# Fitting a helix to the sheet of a SnoaL-like protein

A surface that mixes hydrophobic side chains with charged ones poses an awkward problem: a binder must cover the greasy parts without stripping the charges of water and leaving them unpaired. This site on a bacterial SnoaL-like domain-containing protein was such a surface, with leucines and valines beside glutamate and arginine on its strands, and a polar helix nearby.

Target sequence: MTTQQTRSVQDFITGFRNRDTDAALAAVADDVAVTVYPLQLADTGRSVIATVLDDLARAFPDLLLTVRSVLELGPVVVAEIKIEGTQAADYVGVINQEKHLDVDSAWRFTVTGEQITAIDVYWCQNQLYRRLAVKRTDHVAIV

Starting minibinder, 63 residues: NEDLSEEEYDRRVFSGYVRETRKLAKAVKEEGHTVTDLRTEKRGRDVYLVYKLDGVPTEARLN

This is the structural model for those sequences.
């Protein structure tokens, strides 16, 4: 039997996978706290997470999300999601070179009642940069 | 040569996050523990998973 918090998260992920942002947001509280660690984003509101999802879909029109696991920690649910796609527009300061992205991510959801009230997202930003052929301008020399 | 690249640092933080989250999920499911106030905190060059385990402040270094 699926818990309510897991069902709310699965509804969000289904909307996200289908590129249906409105469906994904149906499970999300108006004042959701959104943190995307690799983007240094921390803000409040459905529009914040909507922009995160829409930016991904815009930059990667063939976006593929593979749910590797869903972990429950009481009212907190963590989904491990592999993100893949071929870049078709600039994304988060990364100039489009039509490279293929594949990166593992962890999405932490806090659920209160039936609504997601916090979303915390992590992936390895340097892996993303490497997959998208980003040339780093700020380097520490490796001796 | 023992220097860590920024890429290796990021990978360690991410893999630590997955590892510690999986440990907590197991503790909740198998031992009946309660996890509250779960977040990550950067402290200088170290990143921590910070939470309360059965009301007790607890943390684990991710990198």

All structures and effects on binding were computed rather than measured, each outcome reflecting how a predicted interface was judged.

The binder's first helix ran from target N126 and R130, across the sheet, to target L71 and L73. Each candidate carried an edit to the parent, meaning the best design up to that point.

## The helix middle and the flanking loop and strand

V18Y enlarged a residue in the binder's first helix that only grazed target E80. Predicted binding was weaker. The tyrosine lay against E80, but binder E6 lost its backbone hydrogen bond to target N126 and its packing on R136, so the ring may have nudged the whole helix.

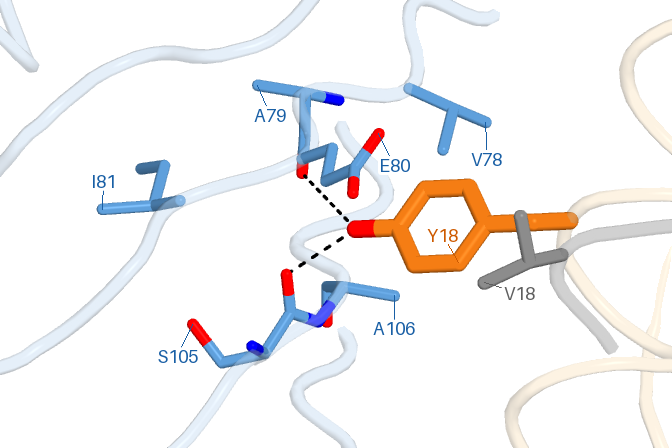
V18Y near target V78, E80 and A106, with the old side chain gray, the new one orange and target residues blue. These views use one predicted model apiece and draw its polar contacts as dashes; the description keeps to bonds found in a majority of the models.

In a binder loop, L38R replaced a leucine that rested against target R108. This candidate was a far poorer predicted binder and could not be placed reliably on the target. Setting one arginine beside another probably exchanged useful packing for charge repulsion.

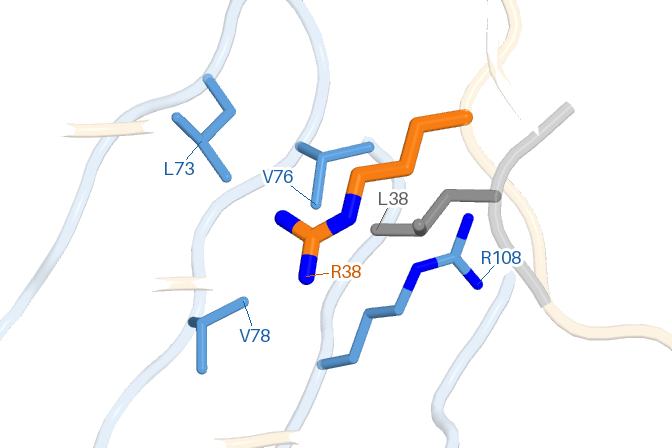
L38R with target L73, V76, V78 and R108.

Binder T40, on the first strand, hydrogen-bonded to target Y37. With T40N, predicted binding was about the same, and the edit was not kept. The asparagine packed against Y37, made a backbone hydrogen bond to it and also hydrogen-bonded to target R108. Those gains may have been offset as binder E6 and E7 lost packing on target R136 and N126, respectively.

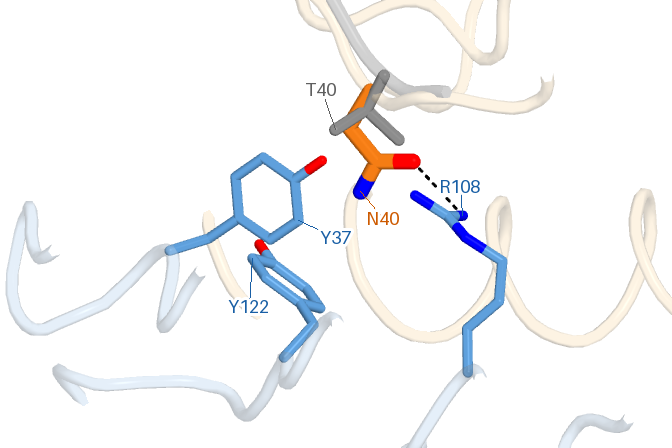
T40N with target Y37, R108 and Y122.

## The ends of the first helix

E7H changed a binder glutamate that lay against target N126 and R130 and formed a salt bridge with the latter. Predicted binding hardly moved, and the parent stayed. Histidine retained that packing and hydrogen-bonded to R130, perhaps a fair substitute for the salt bridge. Binder E6 lost its packing on target R136, as did binder L38 on target R108.

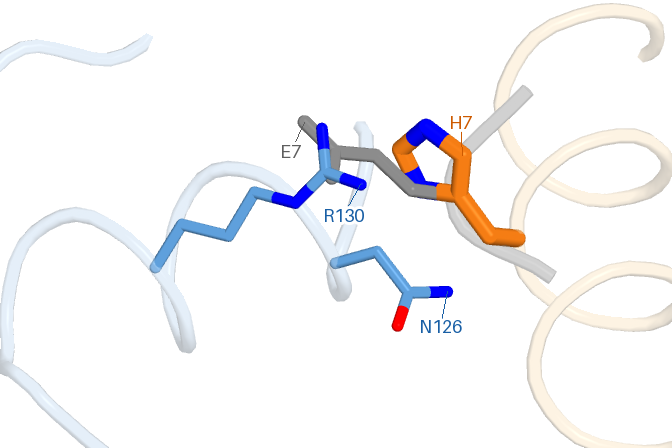
E7H with target N126 and R130.

Near the start of the helix, L4M altered a binder residue with no persistent target contact. The candidate was neither a better nor a poorer predicted binder and was set aside. Methionine found no steady partner either, as might be expected away from the interface, although binder E6 again came off target R136.

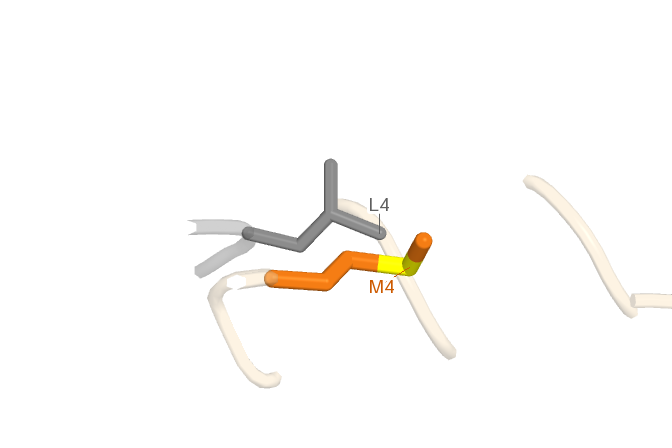
L4M, with no target residue near enough to draw.

Toward the other end, L24W put tryptophan where the binder's leucine just brushed target L73. Predicted binding was much weaker, and no dependable bound arrangement emerged. Light contact need not mean spare room, and the indole may simply have been too large.

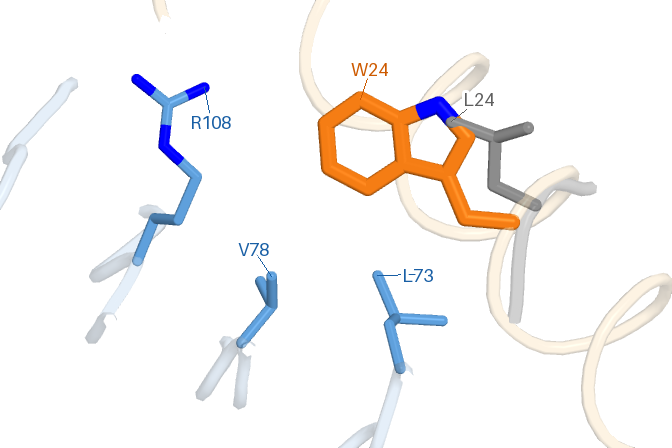
L24W with target L73, V78 and R108.

## The loop and helix over the sheet

L38I moved the branch point of the binder loop residue that lay on target R108. Predicted binding was stronger, and this candidate became the parent. Isoleucine kept R108 and also reached target V76, while binder E6 lost its packing on target R136. The two side chains have the same size, so a better fit of shape was the likely gain.

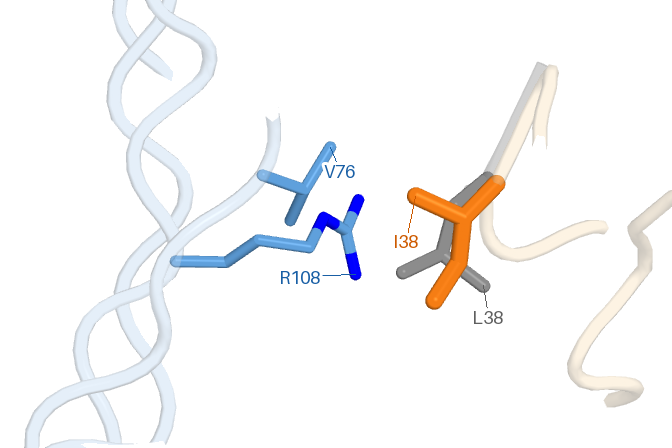
L38I with target V76 and R108.

Binder F14, in mid-helix, covered target D104, S105, A106, Y122 and W123. F14R gave a far poorer predicted binder, with no trustworthy placement. Despite the nearby aspartate, a flexible charged chain apparently could not replace the broad face of the ring.

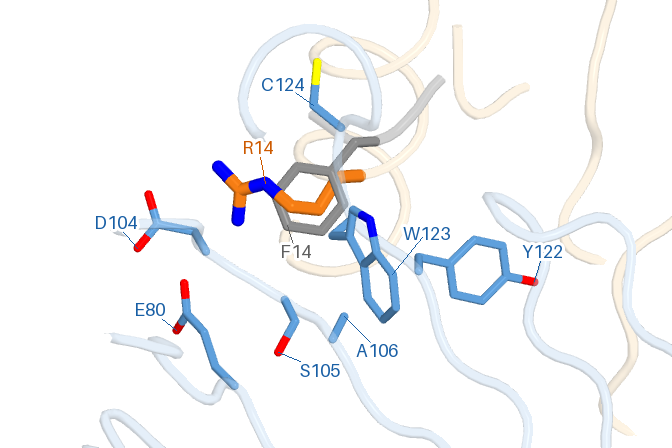
F14R with target E80, D104, S105, A106, Y122 and W123.

V18A trimmed the binder valine that skimmed target E80. Predicted binding weakened. Alanine still made marginal contact with E80, and binder T40 gained packing on target Y37, so the contacts did not explain the loss. With tyrosine also disfavored, valine may have been near the size that this spot accommodated.

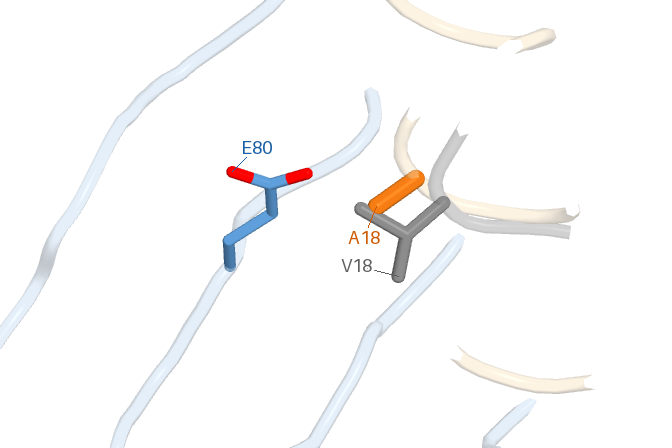
V18A beside target E80.

Back in the loop, I38K replaced the binder isoleucine that sat on target V76 and R108. The result was much weaker predicted binding, without a well-defined complex. Like arginine before it, lysine presumably brought an unwelcome positive charge up to R108.

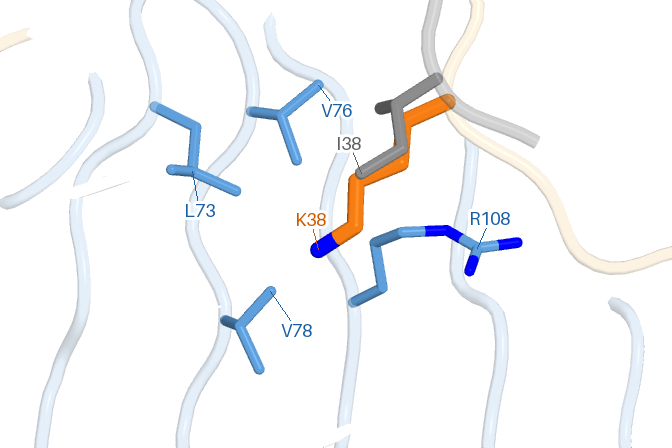
I38K with target L73, V76, V78 and R108.

Y9F removed the hydroxyl from a tyrosine in the binder's first helix that had no lasting target contact. It made a better predicted binder and was carried forward with L38I. Phenylalanine had no lasting contact either, which left the gain unexplained; an effect on the binder's own packing was one possibility.

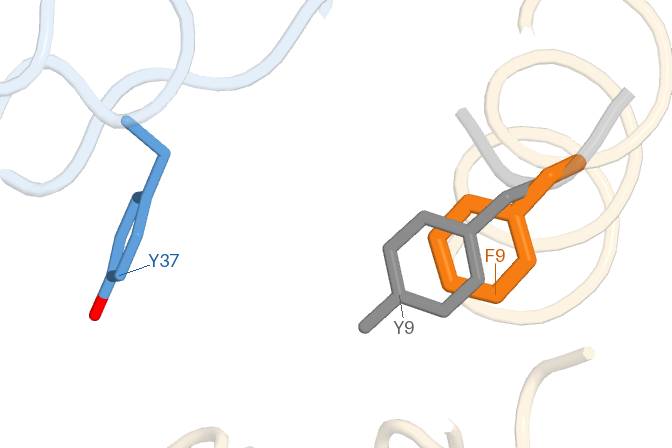
Y9F with target Y37.

I38V shortened by one carbon the binder side chain resting on target V76 and R108. Predicted binding was far weaker. Valine still touched both, and binder D10 gained packing on target N126, but binder L24 lost hold of target L73. The smaller residue may have loosened this hydrophobic corner, suggesting that position 38 needed enough volume as well as a nonpolar character.

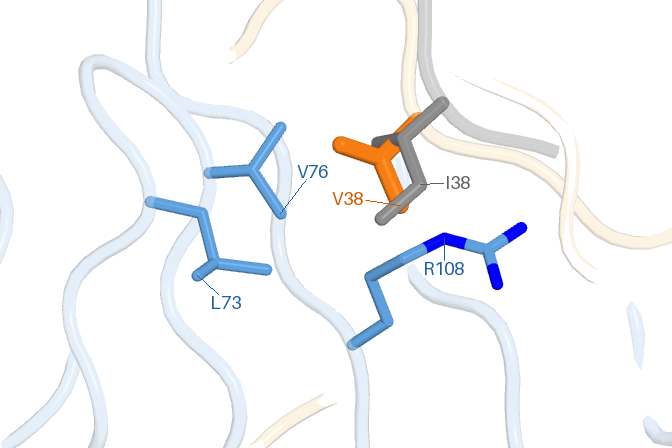
I38V with target L73, V76 and R108.

## The helix face, from hydrophobic strands to polar edge

T21Y introduced a ring where a threonine on the binder helix only just reached target L71 and L73. Predicted binding was much stronger, and the edit joined Y9F and L38I in the parent. The tyrosine lay against target V78 and R108 and hydrogen-bonded to R108. It probably suited this mixed patch by offering a ring to the nonpolar carbons and a hydroxyl to the charged group.

Contacts changed farther away too. Binder E7 gained packing on target Q127, and binder D10 gained hydrogen bonds involving backbone atoms with target Y122 and Q125. Binder F14 left target W123, while binder Y17 and T40 lost hydrogen bonds to target R108 and Y122, respectively. The helix seemed to have reseated, with Y21 taking over from Y17 as the partner of R108.

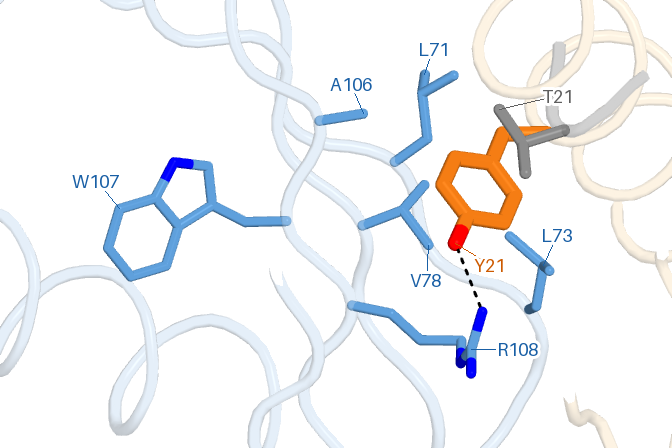
T21Y with target L71, L73, V78, A106 and R108.

F14R was then tried on this parent, in which the binder's phenylalanine contacted target E80, D104, S105, A106 and Y122. Again the candidate was a far poorer predicted binder whose position remained uncertain. The same result in both backgrounds suggested that packing mattered more here than a charge complementary to the neighboring acids.

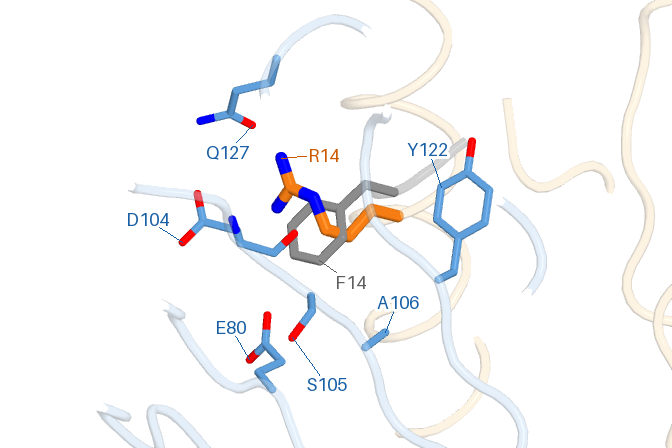
F14R with target E80, D104, S105, A106, Y122 and Q127.

D10F replaced a well-connected aspartate on the binder helix. It had packed against target C124, made a backbone hydrogen bond with Y122, and hydrogen-bonded to the backbone of Q125 and N126 as well as to the N126 side chain. Predicted binding became far weaker, and no convincing complex formed. A small carboxylate is well suited to the exposed backbone amides at the start of a target helix, and a phenyl ring probably left them unsatisfied.

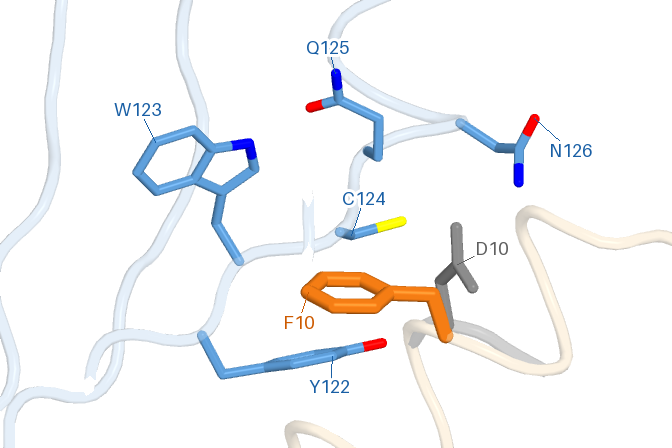
D10F laid onto the parent's pose, with target Y122, W123, C124, Q125 and N126.

Farther along the helix, A25I added bulk where the binder's alanine met target L71. This was a much poorer predicted binder, with no settled placement. The helix probably passed too close to the sheet there to admit a branched side chain.

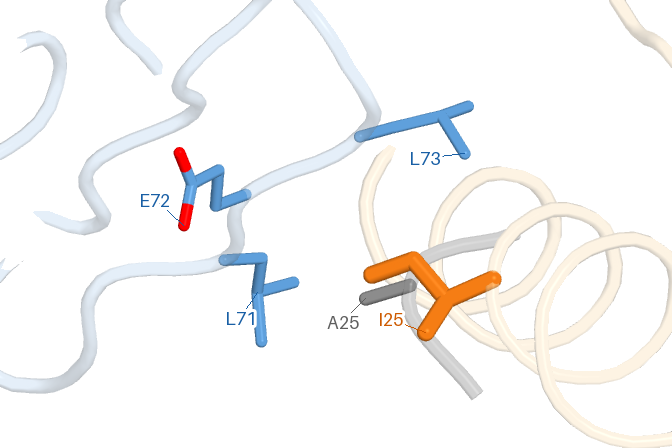
A25I with target L71, E72 and L73.

Y17V took the ring from a binder helix residue lying across target A106 and Y122. Predicted binding was much weaker. Valine held Y122 but no longer reached A106. Although binder F14 regained target W123, binder E7 lost target Q127, and binder D10 lost its hydrogen bonds with target Y122 and Q125. The tyrosine may therefore have helped to seat the helix for those polar contacts.

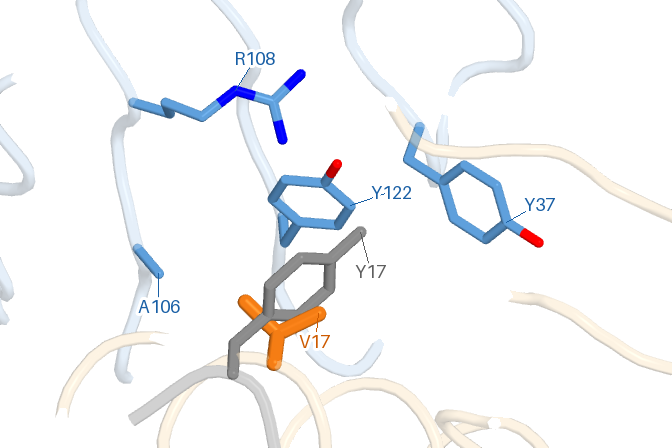
Y17V with target Y37, A106, R108 and Y122.

D10M put a flexible, uncharged chain in place of the binder aspartate that touched target C124 and hydrogen-bonded with Y122, Q125 and N126. Far weaker predicted binding followed, and the binder could not be positioned with confidence. Since methionine and phenylalanine both fared badly, the likely cause was the loss of a compact hydrogen-bond acceptor, beyond any awkwardness of a ring.

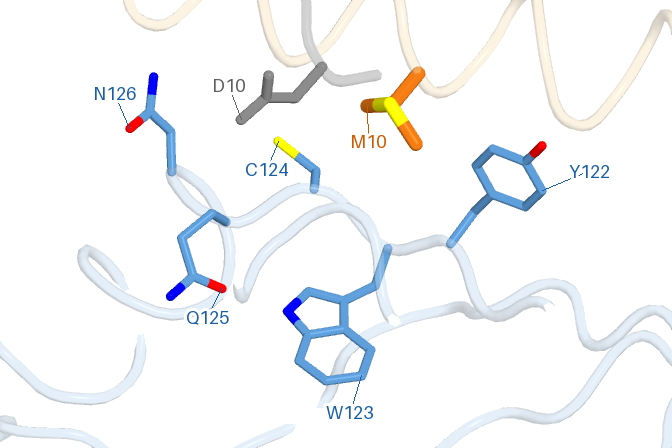
D10M with target Y122, W123, C124, Q125 and N126.

E7W replaced the binder glutamate that lay against target N126, Q127 and R130 and paired with the charge of R130. The candidate was a far poorer predicted binder. Tryptophan touched the same residues without the salt bridge, while binder Y17 lost packing on target A106 and binder V18 on target E80. Histidine had been tolerated in an earlier parent, so the trouble was probably bulk or the absence of any polar bond to R130, more than the loss of charge alone.

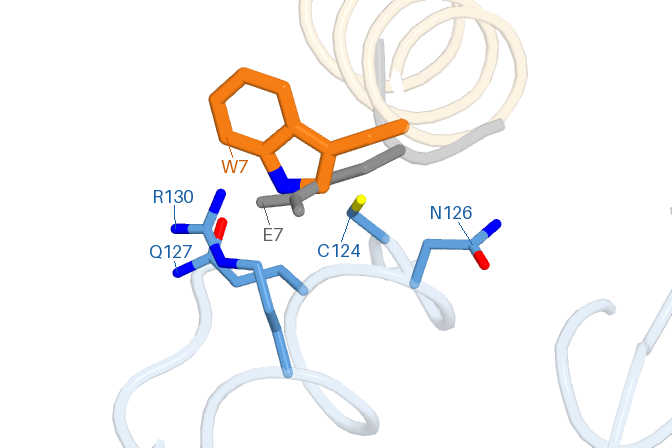
E7W with target C124, N126, Q127 and R130.

## The whole interface

The best design was Y9F+T21Y+L38I, a far better predicted binder than the starting design, with a confidently modelled interface.

Final sequence: NEDLSEEEFDRRVFSGYVREYRKLAKAVKEEGHTVTDIRTEKRGRDVYLVYKLDGVPTEARLN

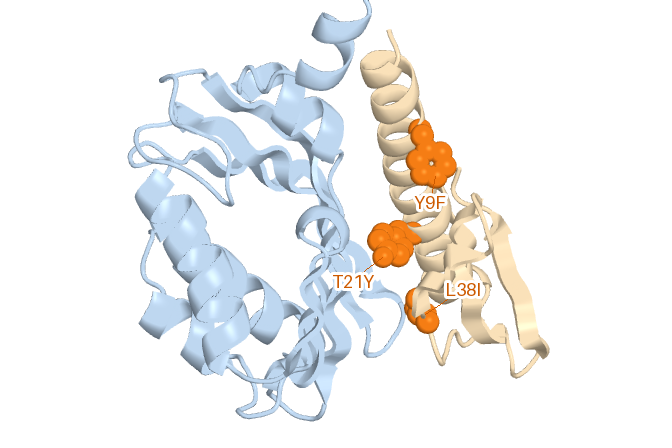
The final complex, with the target pale blue, the binder pale orange and the side chains of Y9F+T21Y+L38I as orange spheres.

The predictions favored a helix whose chemistry changed along its length to match the target. At the polar edge, they favored aspartate at binder position 10, against the backbone of target Q125 and N126, and a residue at binder position 7 able to make a polar bond to target R130. Binder D3 and E6 formed salt bridges with target R136, as did binder R22 with target E80, though no edit tested these.

Over the sheet, the predictions favored aromatic rings at binder positions 14 and 17, and above all the added tyrosine at 21, which both packed and hydrogen-bonded at target R108. Beside them, fit seemed to matter more than bulk: valine at binder position 18, leucine at 24, alanine at 25 and isoleucine at 38. Phenylalanine was preferred to tyrosine at binder position 9, for no evident reason. The changes to avoid in the binder were positive charge at 14 or 38, hydrophobic replacements at 10, large rings at 7, 18 or 24, added bulk at 25, and smaller side chains at 17, 18 or 38.